# Minibinder variants against an Acetobacteraceae thioredoxin family protein

Target, a thioredoxin family protein from Acetobacteraceae (possibly one domain of it): VCGGALAQGLRAAPVPVVVGASESGIEPFSEARLAELRAQGKPVFIDMTASWCITCMVNERVALDVPSVQEAFRSRGIVFLKGDWTNRNAAIAAFLKAHGRDGVPFYMYYAPHQDGVVLPQILTPGIVISTIGK

Starting design, a 63-residue minibinder: SNEREALIQMRKDQSDRDLKRIKDTLDRMRKNGLTETQEFKELYTPYKVHREMYNDFLEEVSQ

Modelled complex:
Amino acid sequence: VCGGALAQGLRAAPVPVVVGASESGIEPFSEARLAELRAQGKPVFIDMTASWCITCMVNERVALDVPSVQEAFRSRGIVFLKGDWTNRNAAIAAFLKAHGRDGVPFYMYYAPHQDGVVLPQILTPGIVISTIGK
Amino acid sequence: SNEREALIQMRKDQSDRDLKRIKDTLDRMRKNGLTETQEFKELYTPYKVHREMYNDFLEEVSQ
């Protein structure tokens, strides 16, 4: 029996949701890291997800793990912070609640020196590109 | 068992709600003649992929 993932009678512990080819370049979310990056004026994209969240996996496949979006993240120097809420840890729950949400998916973008913008729960590449291009 | 069944139910509840939300949006756009817009076409892809992944999940848990 696996924790968090249910397909095929799974034997694995909760597995981070795959973003991109290698998962490299993904930083774990924390409020401290977010604050540090914002103080540095870095653009930050937040992805709150869970291994049980089908909608999250759809968004990754159709709108995040696509070449145009990945290139846009890279070329703009966007730091990608991923929060894994598979086990419903309290720190992520508190962040979601602070932004009026009680679950995943949750996406938020901080442009350099700007307040954050919460993205829709259903993503398209156009939505993502439009948000980060502002 | 209890934990596995709870996670299965959470996935079903989330997918049913999210698919309904997407479908309602697409239906509104269709009613308003917006099916040839880029916005409609882009939204249809996540709807279709979600339906496919949800169906795959339902088949897996029925095993």

The site combined a largely hydrophobic helical surface on the target (I54, T55, M57, V58, R61, V62) with loop residues S51–C53, R88, V104, P105 and Q121–T124, and the helical P125 and G126. Binder helix 1 ran past target W52, T55 and I122, while helix 2 lay along target I54, V58 and V62. All structures and effects on binding reported here came from computation, not from experiment. Each variant was built on, and compared with, the best design up to that point, called the working design.

## L7V/R11F

L7V/R11F, in helix 1, was strongly disfavored by the calculation. Binder L7 had packed against target W52, and binder R11 had contacted W52 and I54 while hydrogen-bonding to the backbone of S51 and W52. Phenylalanine cannot form those side-chain bonds, and valine has less reach than leucine. Either may have mattered, but the variant could not be docked reliably, so its contacts were unknown.

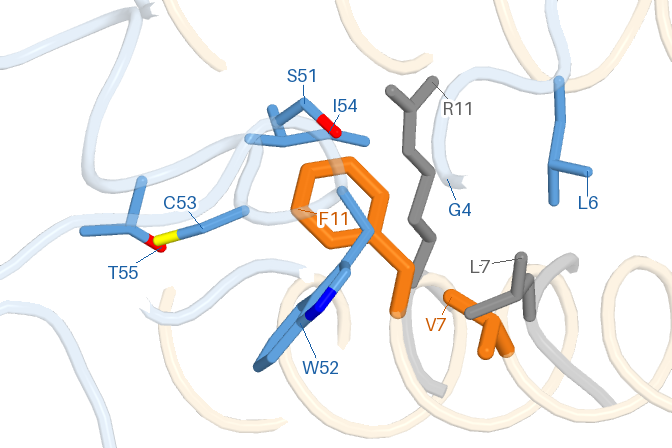
R11F and L7V near target S51, W52 and I54, with the variant overlaid on the earlier pose; old side chains are gray, new ones orange and target residues blue. Only one of the repeated predictions is pictured each time, with dashes for its possible hydrogen bonds; the text goes by what most predictions agree on, which may be fewer bonds.

## R11T

R11T was predicted to bind more tightly and became the working design. Threonine kept a hydrogen bond to the target W52 backbone and contact with I54, but gave up the S51 bond and the packing on W52. Binder V49 also lost contact with target R61. A small polar residue apparently sufficed here, although these losses did not explain the gain.

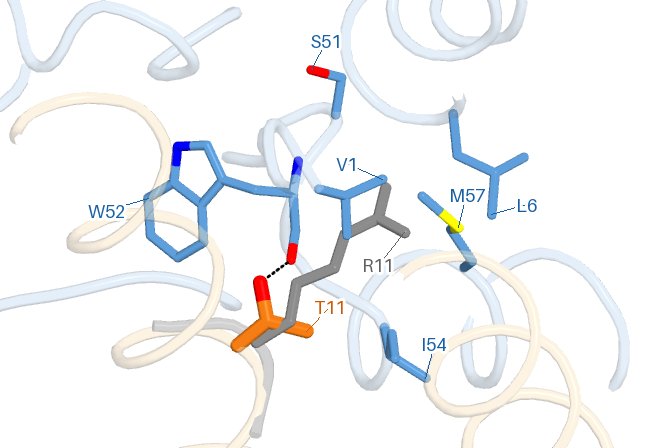
R11T beside target S51, W52 and I54.

## D13E/Q14R

The calculation disfavored D13E/Q14R. Binder position 13 had no stable target contact with either acid. Q14 had hydrogen-bonded to the backbone of target V104, whereas R14 lay against W52 without that bond. Losing this polar anchor was a plausible cause, though the edits were not separated.

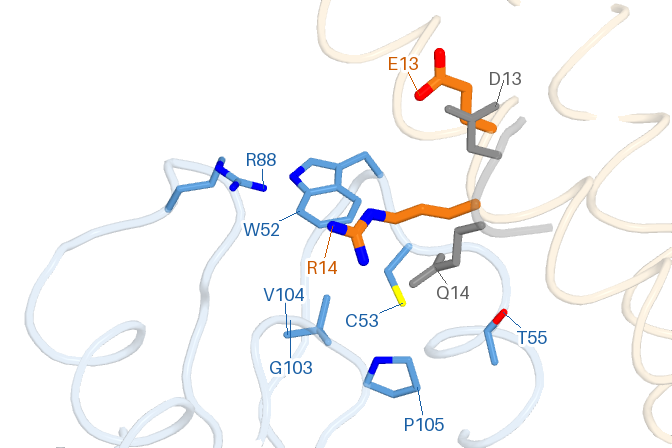
Q14R and D13E, with target W52, C53 and V104.

## P46V/M53L

P46V/M53L, in helix 2, was predicted to bind much more tightly and was carried forward. Binder P46 had only grazed the target, whereas V46 packed against target V62. At position 53, methionine's contacts with target I54, V58 and R61 gave way to leucine's with M57 and V58. Binder E42 gained contact with target P125, and binder R21 lost its hydrogen bond to target Q121.

Both new side chains were branched and nonpolar, suiting this hydrophobic surface, and removing a proline may have regularized the helix. Neither edit could be credited alone.

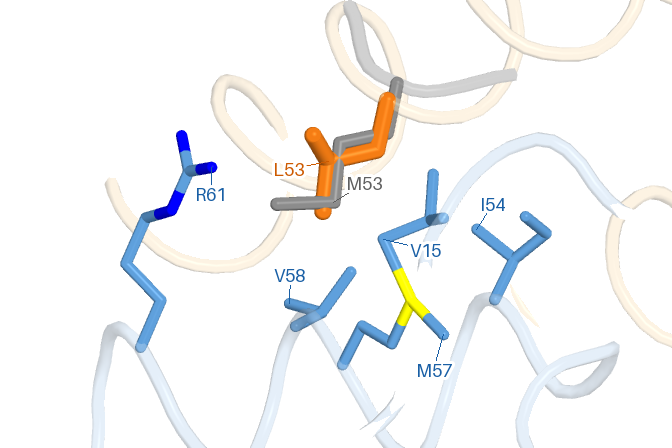
M53L among target I54, M57, V58 and R61.

## V46W/H50Y

Much weaker binding was predicted for V46W/H50Y. Binder W46 reached beyond target V62 to T55, V58 and I122 and hydrogen-bonded to N59, while Y50 kept the histidine's contacts with target I54, T55 and V58. Binder E42 gained a hydrogen bond to target T124, but binder D18 lost contact with I122. The added contacts did not account for the result; two larger rings may have crowded the interface.

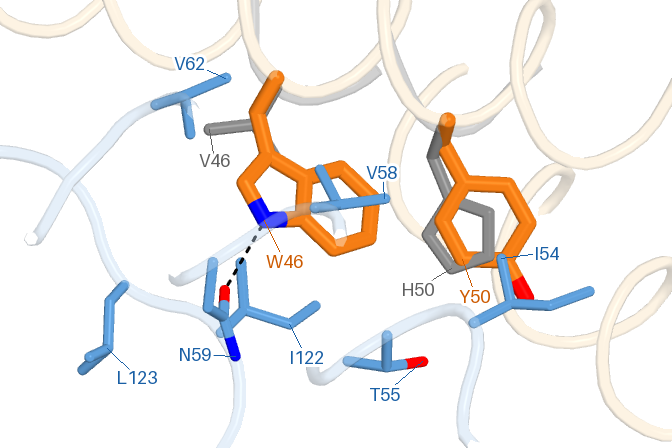
V46W and H50Y facing target T55, V58, N59, V62 and I122.

## S15A/D18F

S15A/D18F was disfavored by the calculation. Binder position 15 only brushed target I54 with either residue. D18 had hydrogen-bonded to target T55 and contacted I122; F18 spread over T55, P105, Q121 and I122 but could not make the bond. Binder H50 bonded to T55 instead and lost contact with I54. The hydroxyl of T55 may have been better served by aspartate, though S15A could also have contributed.

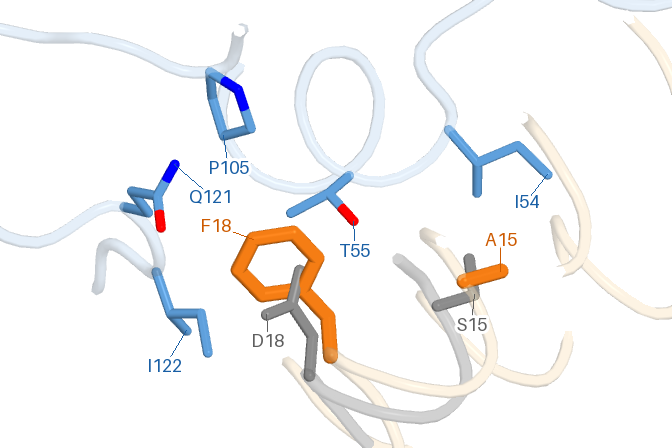
D18F and S15A near target I54, T55, P105, Q121 and I122.

## R4E/R21Q

R4E/R21Q left predicted binding essentially unchanged and was not kept. Binder R4 had marginal contact with target R11, and E4 had no lasting partner despite its complementary charge. Binder Q21 packed against target I122, which the arginine had only skimmed, along with Q121. Both positions appeared peripheral.

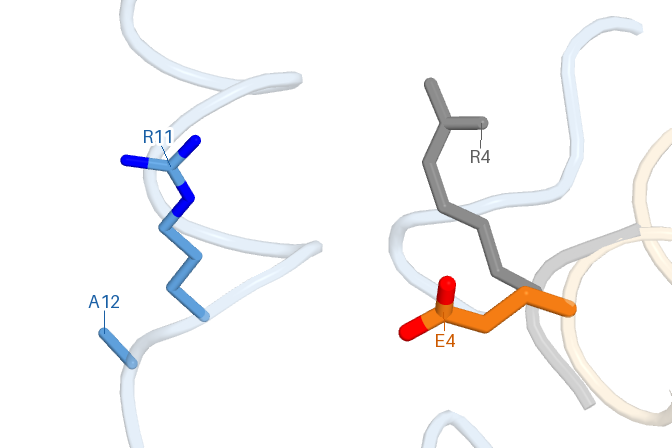
R4E near target R11 and A12.

## I22A/E52D

I22A/E52D was predicted to bind more weakly. Alanine at binder position 22 hardly reached target I122, against which isoleucine had packed, and the shorter D52 lost the glutamate's faint contact with target R61. Binder L53 also came away from target M57 and V58, while binder Q14 gained contact with target T55 and a backbone bond to I54. Reduced hydrophobic packing on both helices was a likely cost.

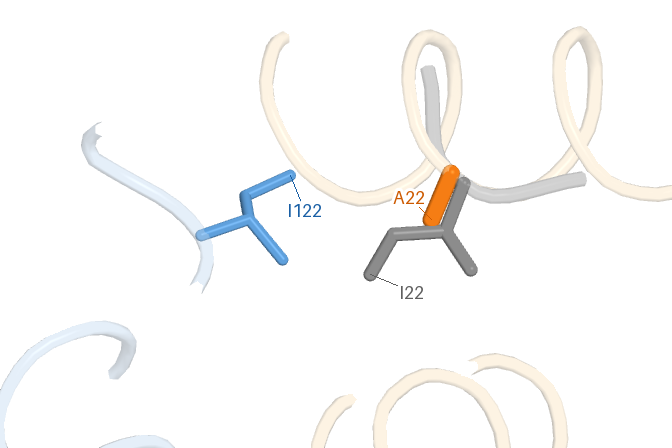
I22A opposite target I122.

## R21E/F57R

The calculation strongly disfavored R21E/F57R. Binder E21 packed against target I122. Binder R57 retained the phenylalanine's contact with target I54 and added a hydrogen bond to the S51 backbone, and binder V49 regained target R61. Contacts alone did not explain the drop, but both edits placed a charge against an isoleucine, which may have carried a desolvation cost.

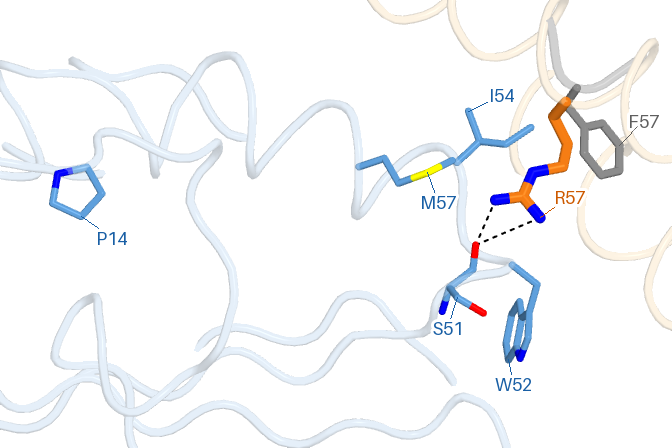
F57R beside target S51, I54 and M57.

## T25Q

With T25Q, predicted binding stayed about the same, and the working design was retained. Neither residue at this helix 1 position made a persistent target contact, consistent with a neutral polar exchange outside the interface.

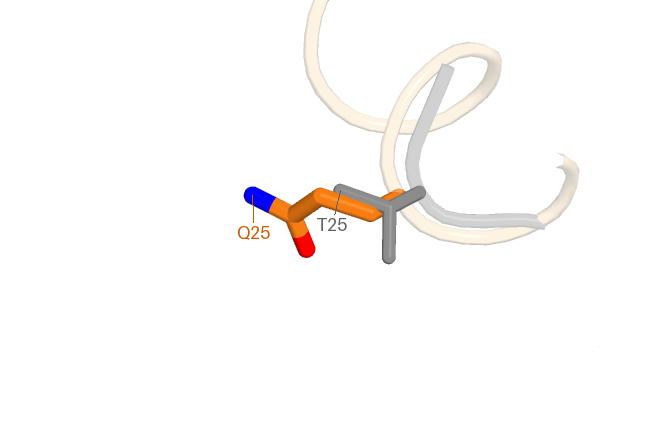
T25Q, with no target residue close enough to be drawn.

## T11R

Restoring arginine with T11R was neither favored nor disfavored by the calculation, so threonine stayed. Both residues hydrogen-bonded to the target W52 backbone. Arginine packed on W52 rather than I54, and binder L7 lost its own W52 contact. Threonine's earlier advantage did not recur with V46 and L53 present, suggesting that it depended on context.

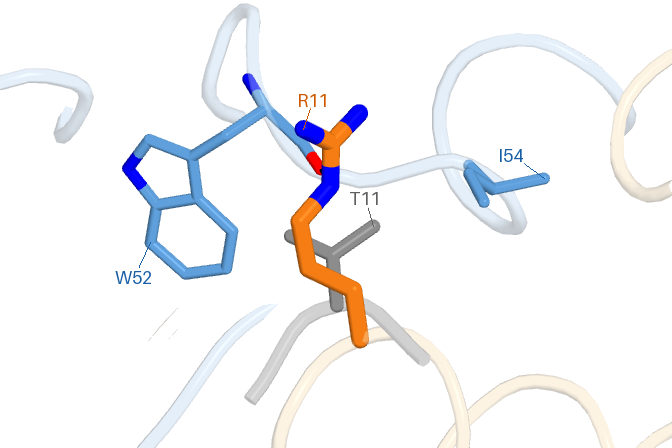
T11R next to target W52 and I54.

## Q14H

Q14H was predicted to bind more weakly. Histidine packed against target W52 but lost the glutamine's hydrogen bond to the target V104 backbone, the same trade seen in D13E/Q14R. This single edit supported the inference that W52 contact could not replace the V104 bond.

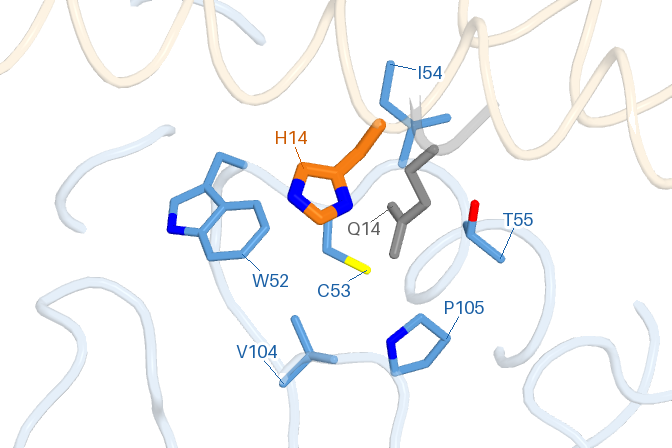
Q14H with target W52, C53 and V104.

## R4E/S15A

The calculation disfavored R4E/S15A. Binder position 4 again lost its marginal contact with target R11, and position 15 still only brushed target I54, so the contacts offered little explanation. R4E had been tolerated alongside R21Q, whereas both variants containing S15A fared worse. That pointed tentatively to S15A, which was never tested alone.

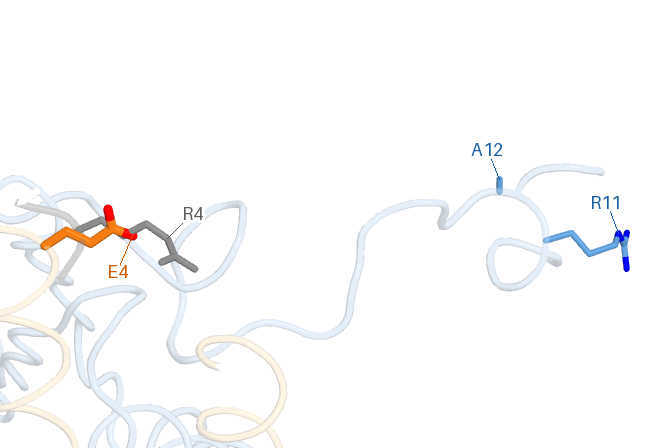
R4E in the vicinity of target R11 and A12.

## V49A/E52Y

Weaker binding was predicted for V49A/E52Y. Binder V49 had packed against target V58 and V62, which alanine scarcely reached. Tyrosine at binder position 52 engaged target R61 no better than glutamate had. The likelier cause was the lost nonpolar bulk over the two valines.

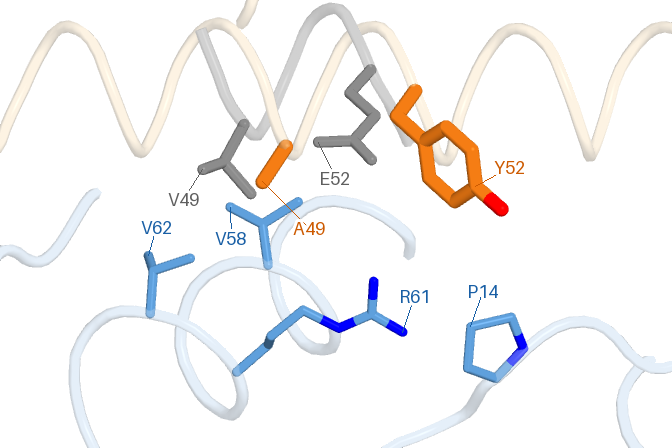
V49A and E52Y facing target V58, R61 and V62.

## T11R/Q14R

T11R/Q14R was favored by the calculation and became the working design. Binder R11 kept the hydrogen bond to the target W52 backbone and packed on W52 in place of I54. This time binder R14 both contacted W52 and preserved the bond to the target V104 backbone.

Because T11R alone had been neutral, the gain was attributable to Q14R in the presence of R11. Arginine is long enough to lie along an aromatic ring while donating a hydrogen bond. It had not done both in D13E/Q14R, which also predated the helix 2 edits, so its benefit appeared conditional.

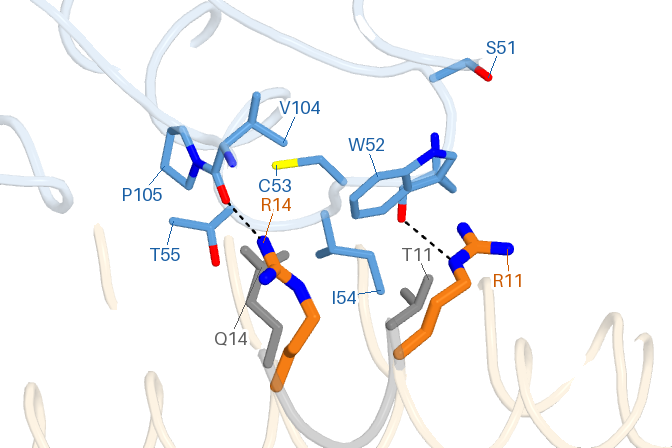
Q14R and T11R around target W52, I54 and V104.

## L7M

L7M made no appreciable difference to predicted binding and was not adopted. Binder L7 no longer had a stable target contact in the working design, and methionine only grazed target W52 and R88, probably too lightly to matter.

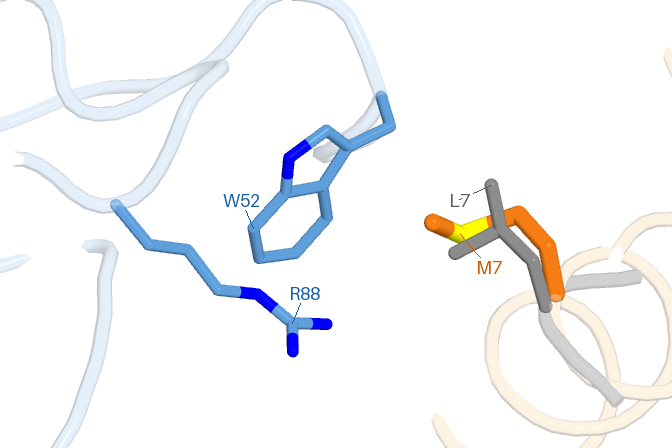
L7M near target W52 and R88.

## R11A/T45S

R11A/T45S was predicted to bind far more weakly. Alanine at binder position 11 lost the hydrogen bond to the target W52 backbone and only skimmed W52 and I54. Binder position 45 remained at the fringe of target V62. Binder H50 lost contact with target I54, while L53 gained target R61. The missing anchor at W52 was the more plausible cause, although R11A was not isolated.

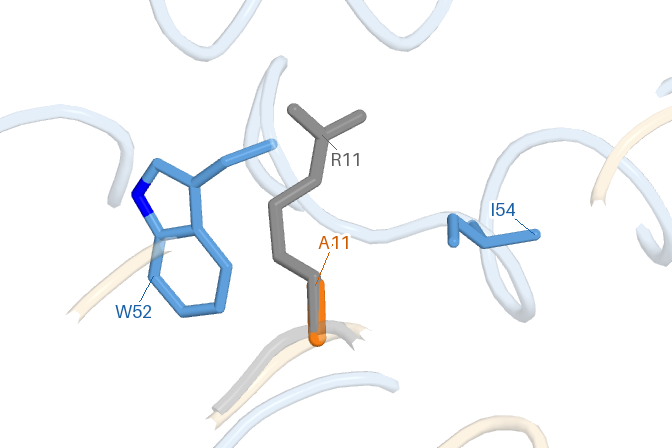
R11A by target W52 and I54, with the old binder overlaid on the new pose.

## The final design and what the target favored

The best design overall came from the T11R/Q14R variant and differed from the start by Q14R/P46V/M53L. It was predicted to bind much more tightly than the starting design, with a confidently modelled interface.

Final design: SNEREALIQMRKDRSDRDLKRIKDTLDRMRKNGLTETQEFKELYTVYKVHRELYNDFLEEVSQ

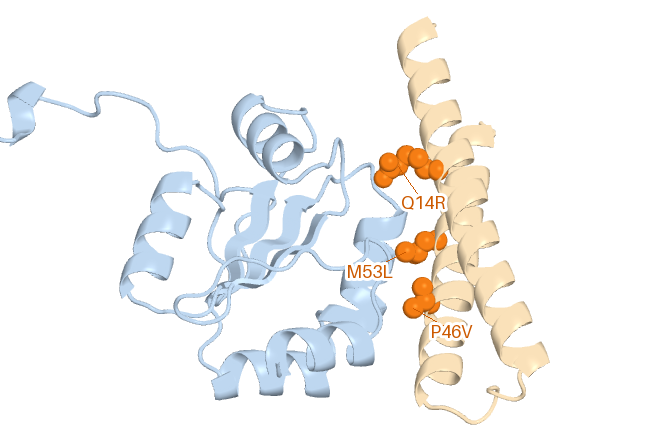
The whole final complex, with the target pale blue, the binder pale orange and side chains that differ from the start as orange spheres.

On helix 1, the predictions favored side chains that hydrogen-bonded to the target's loop backbone: arginine or threonine at binder position 11 for W52, and a donor at 14 for V104. Paired arginines did best, joining binder M10 against target W52. Binder D18 supplied a polar partner for target T55, and I22 a hydrophobic one for target I122.

On helix 2, the predictions favored medium-sized aliphatic residues at binder positions 46, 49 and 53 over target M57, V58 and V62. Binder H50 and F57 covered target I54, while E42 and L43 met the target's T124–G126 segment.

The calculation disfavored variants that removed the backbone bonds, cut binder positions 22 or 49 to alanine, put larger aromatics at 18, 46 and 50, or placed charges against target I54 and I122. Most of that evidence came from paired edits, but it indicated that extra contacts helped little unless the polar anchors and hydrophobic fit were preserved.